# Fitting a two-helix binder to RbcX

The site on RbcX, a cyanobacterial RuBisCO chaperone, mixes oily leucines and isoleucines with tyrosines, threonines and charged side chains. A binder must cover the nonpolar surface without leaving polar groups cut off from both water and a partner.

Target sequence: MDLRQIAKDTTKTLISYLTYQAVRTVIGQLRETDPPRSFWLHQFSSKESIQDGEAYVQALFKEQPDLAFRILTVREHLAQEIADYLPEMLRSTMQQVNTEQRRQQLERMTHLSQDISSGQPEQWVDGEPADTDVEGN

Starting binder, 71 residues: NKNLNDDDLEKIFIKLVKNSIKLRKLIKEIDKESDSKKKKKLLIIAQKLKRKIKAFERIMKKEFKEFKKAQ

Folding the sequences together gives this model.
């Protein structure tokens, strides 16, 4: 096991946990506003491996792009809450997560209009093998 | 401990992040270290932190199983 693999494993674990918490949050919100969609998302989450957060989000984009985008937004908010409690090193990790989310959101906005909530499978960091730094957002 | 609430999950997540920070800091030190003996010692410590990270990941996976069973 080399150092890059260890770093990628820890980043993937953090992102997957934040994704899991974001999904729980959105399911809870939908139970109040749209119970059929809440049930659907819960069932979808049982079929897809939520333990791999990036794969989960990619699969969700294919079926319900609006929910996938919403989950990414909630994940960013959860990441910022945690960053407020933790030291500078965590802030750097969370910046990587937030930068990729912003890049995806900007790409969706440059496709114009709200109608482009397409099921585009976004491979933001390609993240398993690549050790990607913060890009200019 | 089978019914984790939001506070319990937050505590588990914070521990995961703390160990992840330590691991990333240690990786930077390993990259800067030129002495192969010191590198080996640092790598052993990094593997211990990785085991702790995997232990917290198992707790996450257990929570996911209970989420699936709530069907």
């Amino acid at each position: 096991m080399d150092l890059r693999q260890i770093a990628k494993d820890t980043t993937k674990t953090l992102i997957s946990y934040l994704t899991y918490q974001a999904v729980r949050t959105v399911i809870g919100q939908l139970r109040e506003t749209d119970p059929p969609r809440s049930f659907w998302l819960h069932q979808f989450s049982s079929k897809e491996s939520i333990q791999d957060g990036e794969a989960y989000v990619q699969a969700l984009f294919k079926e319900q792009p609006d929910l996938a985008f919403r989950i990414l937004t909630v994940r960013e908010h959860l990441a910022q809450e945690i960053a407020d409690y933790l030291p500078e090193m965590l802030r750097s990790t969370m910046q990587q997560v937030n930068t990729e989310q912003r890049r995806q959101q900007l790409e969706r906005m440059t496709h114009l209009s709200q109608d482009i909530s397409s099921g585009q499978p976004e491979q933001w960091v390609d993240g398993e093998p690549a050790d990607t730094d913060v890009e200019g957002n | 401990n089978k019914n984790l609430n939001d506070d319990d999950l937050e505590k588990i997540f914070i521990k995961l992040v703390k160990n992840s920070i330590k691991l990333r800091k240690l990786i930077k030190e390993i990259d800067k270290e030129s002495d192969s003996k010191k590198k080996k010692k640092l790598l052993i410590i990094a593997q211990k932190l990785k085991r702790k990270i995997k232990a917290f990941e198992r707790i996450m996976k257990k929570e996911f199983k209970e989420f699936k069973k709530a069907q």

The structures and outcomes described here are computed from a model, so they are plausible but untested. Each round alters the parent, the best design so far, and its replacements carry forward only where a new parent is named.

## Round 1: position 10

The binder's first helix receives lysine in place of Glu10, which grazes target Tyr17. The variant scores far above the starting design and becomes the parent. Lys10 lies against target Ile82, and the binder shifts, bringing its Phe56 onto target Thr13 and Tyr17. Lysine's longer hydrocarbon stem probably suits the nonpolar isoleucine.

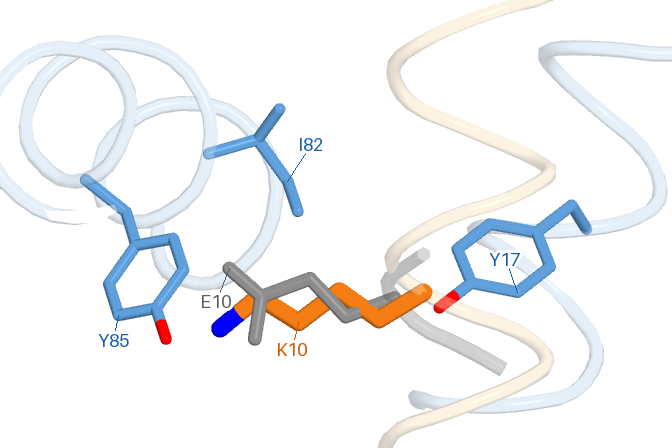
Lysine (orange) in place of Glu10 (gray, old binder overlaid on the new pose), with target Tyr17, Ile82 and Tyr85 (blue). Throughout, dashed lines are the polar contacts of just the one model drawn; the discussion ignores those that don't recur across predictions.

## Round 2: positions 49, 52 and 67

The second helix takes lysine in place of Leu49, glutamine in place of Lys52 and tyrosine in place of Phe67. Only Phe67 has steady partners: target Tyr20, Arg24, Ile27, His42 and Ser45. The set is predicted to diminish binding greatly. No reliable pose emerges, so contacts cannot explain why.

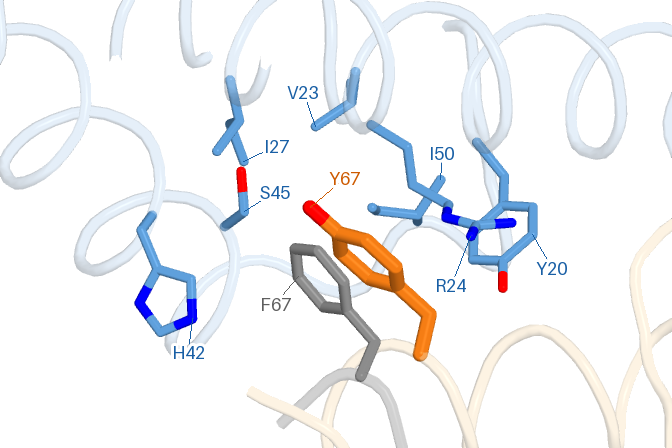
Tyrosine in place of Phe67, with target Tyr20, Ile27 and His42.

## Round 3: positions 11, 52 and 63

Valine in place of Lys11 and methionine in place of Lys52, both off the interface, accompany tyrosine in place of Glu63, which touches target Tyr20. Expected affinity falls sharply. Tyr63 hydrogen-bonds to that tyrosine, but binder Lys10 and Phe56 lose their packing, perhaps a cost of the shifted pose.

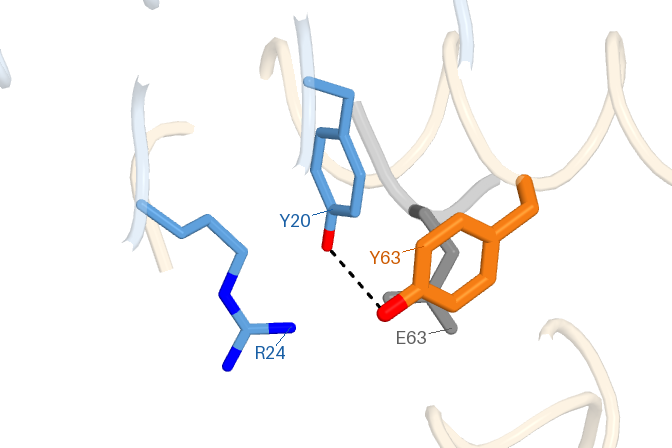
Tyrosine in place of Glu63, with target Tyr20 and Arg24.

## Round 4: positions 27, 61 and 67

This round puts serine in place of Ile27, glutamine in place of Lys61 and tyrosine in place of Phe67. The originals meet target Leu3, Gln51 and the pocket around His42, respectively. The design scores below the parent. Gln61 hydrogen-bonds to target Thr13 and Gln51, but Ser27 and Tyr67 only skim the target, suggesting that lost packing outweighs the new bonds.

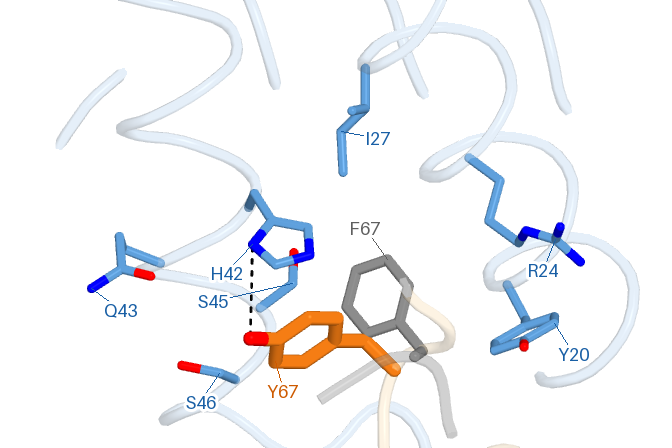
Tyrosine in place of Phe67, with target Tyr20, His42 and Ser45.

## Round 5: position 67

Methionine in place of Phe67 changes only the occupant of that pocket. It is expected to reduce affinity. Met67 keeps just target Tyr20, and binder Lys10 and Phe56 lose their packing. In this parent, the flexible chain apparently cannot stand in for the ring.

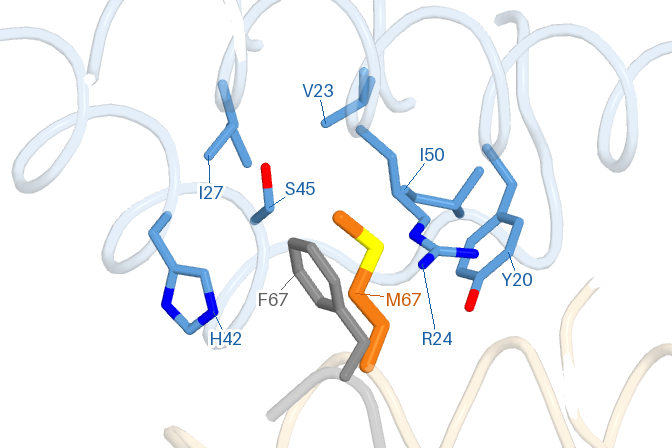
Methionine in place of Phe67, with target Tyr20, Ile27 and His42.

## Round 6: positions 6, 49 and 71

The binder takes glutamate in place of Asp6, phenylalanine in place of Leu49 and histidine in place of Gln71. Asp6 pairs with target Arg24, Leu49 has no steady partner, and Gln71 brushes target His42 and Gln43. Predicted binding diminishes. The salt bridge survives, His71 rests on target His42, and binder Lys10 pairs with target Glu81, so the contacts leave the decline unexplained.

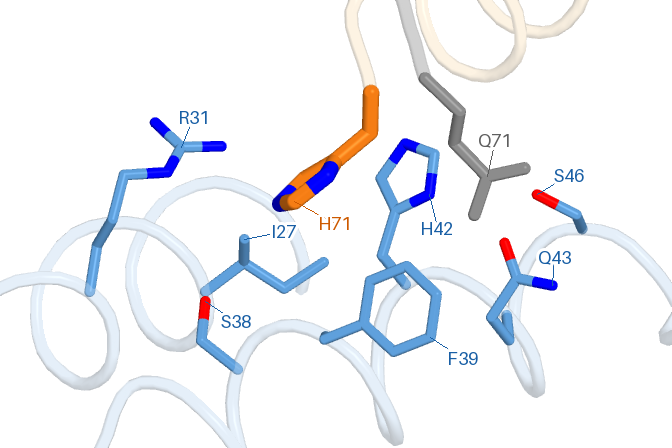
Histidine in place of Gln71, with target Phe39, His42 and Gln43.

## Round 7: positions 11, 21 and 49

Next come threonine in place of Lys11, methionine in place of Ile21 and glutamine in place of Leu49, all positions without steady target contact. The result scores far below the parent. Met21 reaches target Pro87, but the binder moves and its Lys10 and Phe56 disengage, which may contribute.

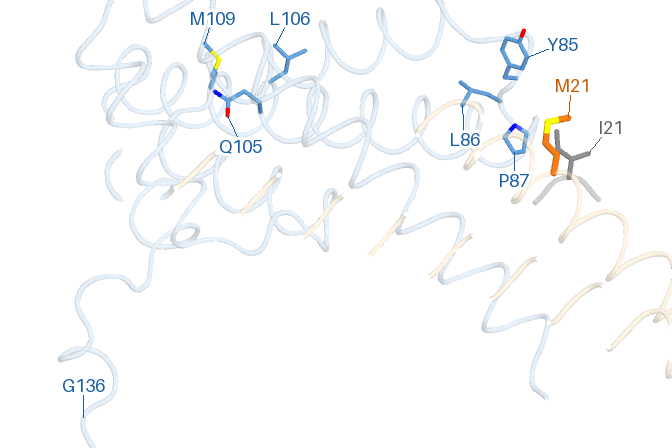
Methionine in place of Ile21, with target Leu86 and Pro87.

## Round 8: position 60

Leucine in place of Met60 alters a residue lying against target Tyr17 and Tyr20. The replacement is predicted to diminish binding. Leu60 touches target Thr13 and Tyr17 but misses Tyr20. A shorter, branched chain may follow this surface less easily.

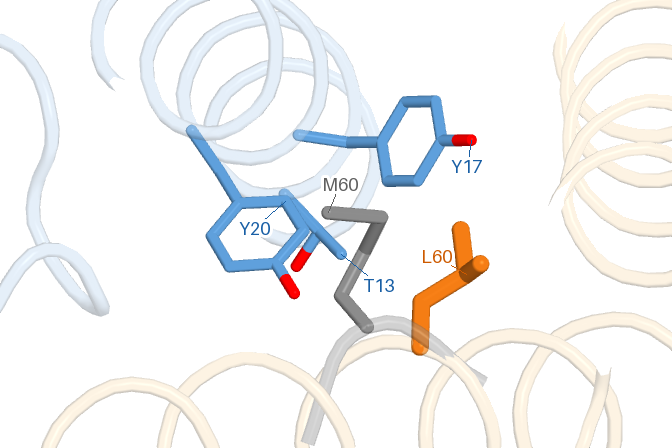
Leucine in place of Met60, with target Thr13, Tyr17 and Tyr20.

## Round 9: position 47

Glutamate in place of Gln47 adds charge where the binder makes no steady contact. This variant scores below the parent. Glu47 also finds no partner. Binder Lys10 and Phe56 lose their packing, but no direct contact accounts for the shift.

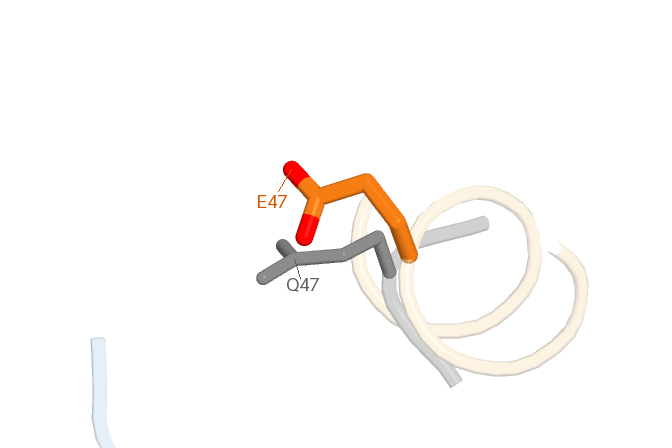
Glutamate in place of Gln47, with the old binder overlaid on the new pose and no target residue near enough to draw.

## Round 10: position 17

Leucine in place of Val17 enlarges a side chain touching target Leu14. It is expected to reduce affinity greatly. Binder Leu17 additionally reaches target Leu86 and Leu90, while binder Phe56 and Met60 lose contacts. Extra bulk on one helix may displace the other.

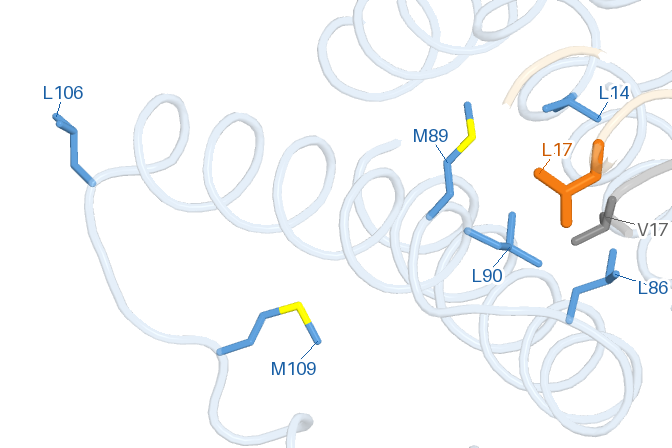
Leucine in place of Val17, with target Leu14, Leu86 and Leu90.

## Round 11: positions 64, 67 and 68

The second helix receives methionine in place of both Phe64 and Phe67, and glutamine in place of Lys68. Phe64 touches target Ser45, Ser46 and Ile50, Phe67 fills its pocket, and Lys68 meets target Ser46. Together they are predicted to boost binding, giving a new parent.

Met64 settles against target Ser16, Tyr17, Tyr20 and Gln51, Met67 against target Tyr20, Val23 and Ser45, and Gln68 against target Ser46. Since Met67 alone scores lower, its value seems to depend on its neighbors. Binder Phe56 loses its packing here too, so that contact appears dispensable.

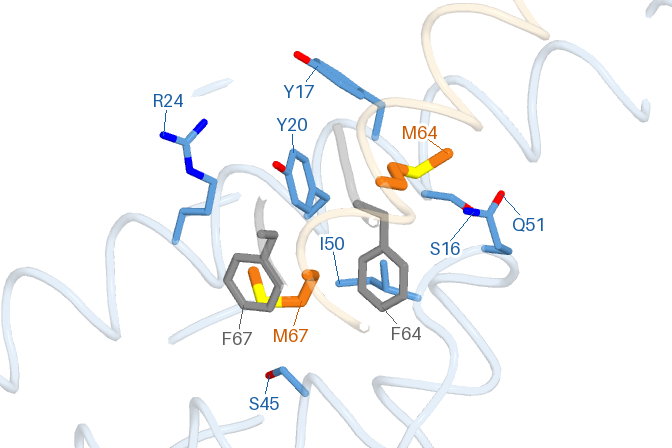
Methionines in place of Phe64 and Phe67, with target Tyr17, Tyr20 and Ser45.

## Round 12: positions 50, 60 and 68

Isoleucine in place of Lys50 joins tyrosine in place of both Met60 and Gln68. The old residues touch target Ile6, Tyr17 and Ser46, respectively. The combination scores far below the parent. Each new residue touches more of the target, but binder Ile14, Leu16 and Leu23 lose contacts. The added bulk may pry the first helix from its seat.

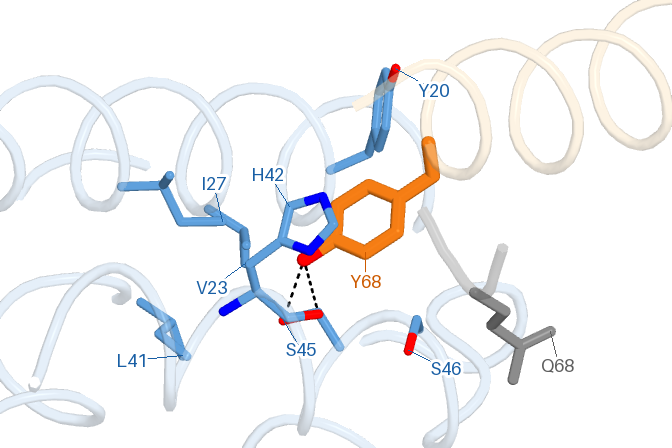
Tyrosine in place of Gln68, old binder overlaid on the new pose, with target Tyr20, His42 and Ser45.

## Round 13: position 16

Lysine in place of Leu16 changes a residue resting on target Thr10 and Leu14. Predicted binding diminishes steeply. Lys16 instead hydrogen-bonds to target Thr13, and binder Val17 also leaves target Leu14. A charge is probably hard to bury in this largely nonpolar patch.

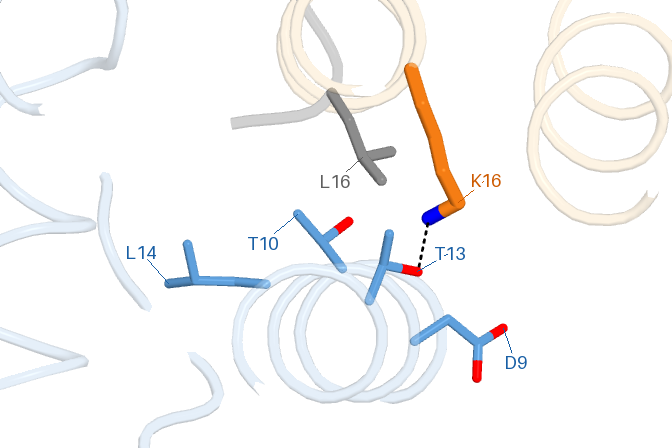
Lysine in place of Leu16, with target Thr10, Thr13 and Leu14.

## Round 14: position 63

Aspartate in place of Glu63 shortens a residue that touches target Tyr17 and hydrogen-bonds to target Tyr20. The replacement is expected to enhance affinity, and this design becomes the parent. Asp63 hydrogen-bonds to both tyrosines, likely because the shorter chain positions its carboxylate better.

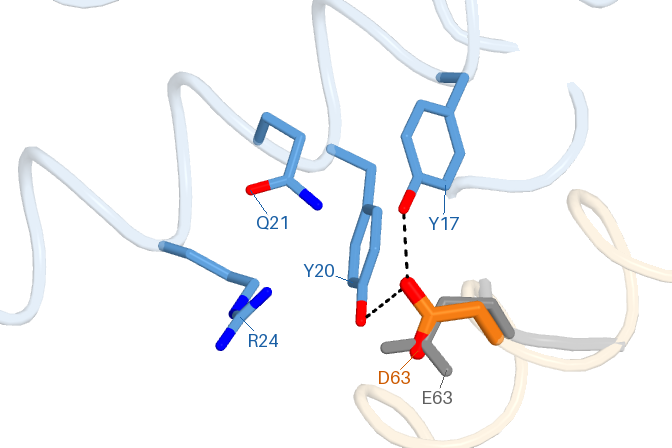
Aspartate in place of Glu63, with target Tyr17 and Tyr20.

## Round 15: positions 43, 60 and 61

The replacements are phenylalanine in place of Leu43, isoleucine in place of Met60 and arginine in place of Lys61. Leu43 grazes target Leu3, Met60 touches target Tyr17, and the Lys61 backbone bonds to target Gln51. The variant scores below the parent. Phe43 covers target Met1 and Leu3, Ile60 keeps target Tyr17, and Arg61 adds bonds to target Thr13 and Gln51. These contacts do not explain the drop, although branching at position 60 may again be costly.

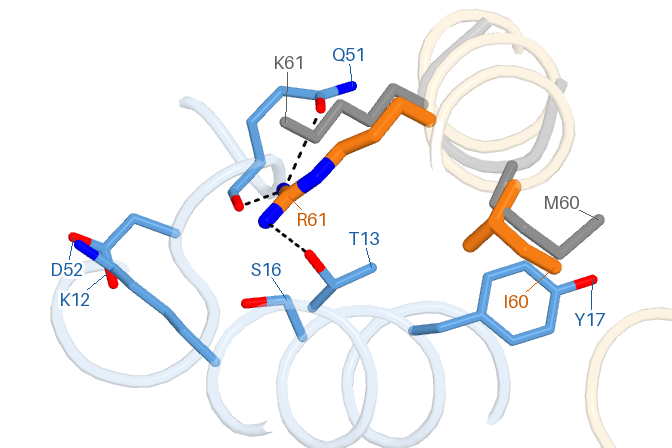
Arginine in place of Lys61 and isoleucine in place of Met60, with target Thr13, Tyr17 and Gln51.

## Round 16: position 13

Tyrosine in place of Phe13 adds a hydroxyl to a ring nestled among target Leu14, Tyr17, Leu18 and Ile82. Predicted affinity is about unchanged, and the parent stays. Tyr13 keeps those partners and bonds to the backbone of target Leu14, perhaps just repaying the cost of removing its hydroxyl from water.

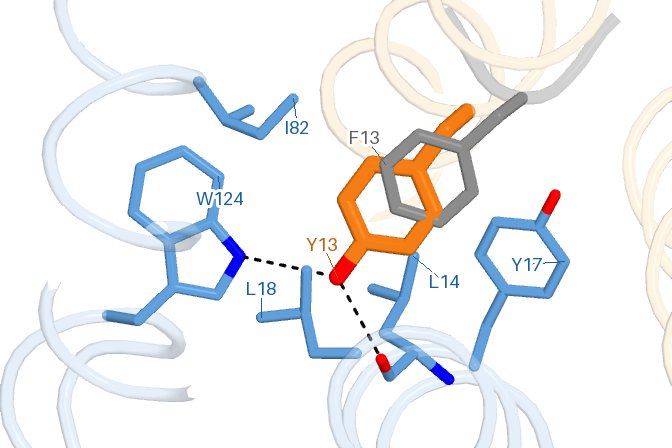
Tyrosine in place of Phe13, with target Leu14, Tyr17, Leu18 and Ile82.

## Round 17: position 66

Lysine in place of Glu66 reverses a charge that only skims target Tyr20. The design scores about level with the parent, which is retained. Lys66 is equally peripheral, probably why its charge matters little.

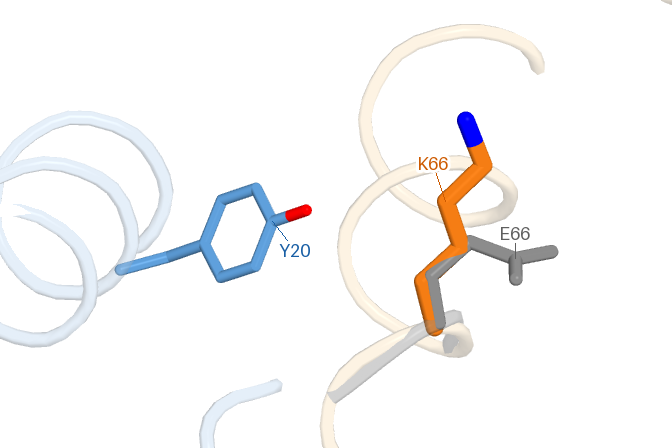
Lysine in place of Glu66, with target Tyr20.

## What RbcX asks of a binder

The best design comes from round 14 and scores far above the start. It carries Lys10, Asp63, Met64, Met67 and Gln68.

Final sequence: NKNLNDDDLKKIFIKLVKNSIKLRKLIKEIDKESDSKKKKKLLIIAQKLKRKIKAFERIMKKDMKEMQKAQ

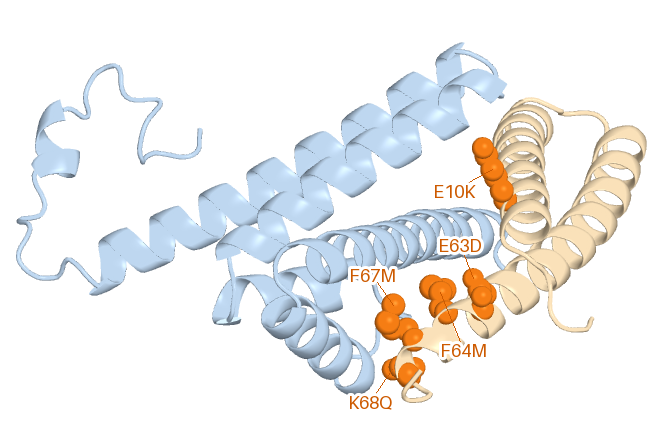
The final complex, with target pale blue, binder pale orange and side chains that differ from the start as orange spheres.

On the binder's first helix, the predictions favor a nonpolar face over target Leu14: phenylalanine or tyrosine at 13, leucine at 16 and compact valine at 17. Lysine at 10 extends the packing against target Ile82.

On the second helix, they favor aspartate at 63, bonded to target Tyr17 and Tyr20, with flexible methionines at 60, 64 and 67 around those rings. Support for Met64, Met67 and Gln68 applies only to the group.

The predictions disfavor lysine at binder position 16, extra bulk at 17 and branching at 60, and both combinations containing Tyr67 score lower. Added contacts alone are a poor guide, since a larger side chain can gain partners locally while the binder loses them elsewhere.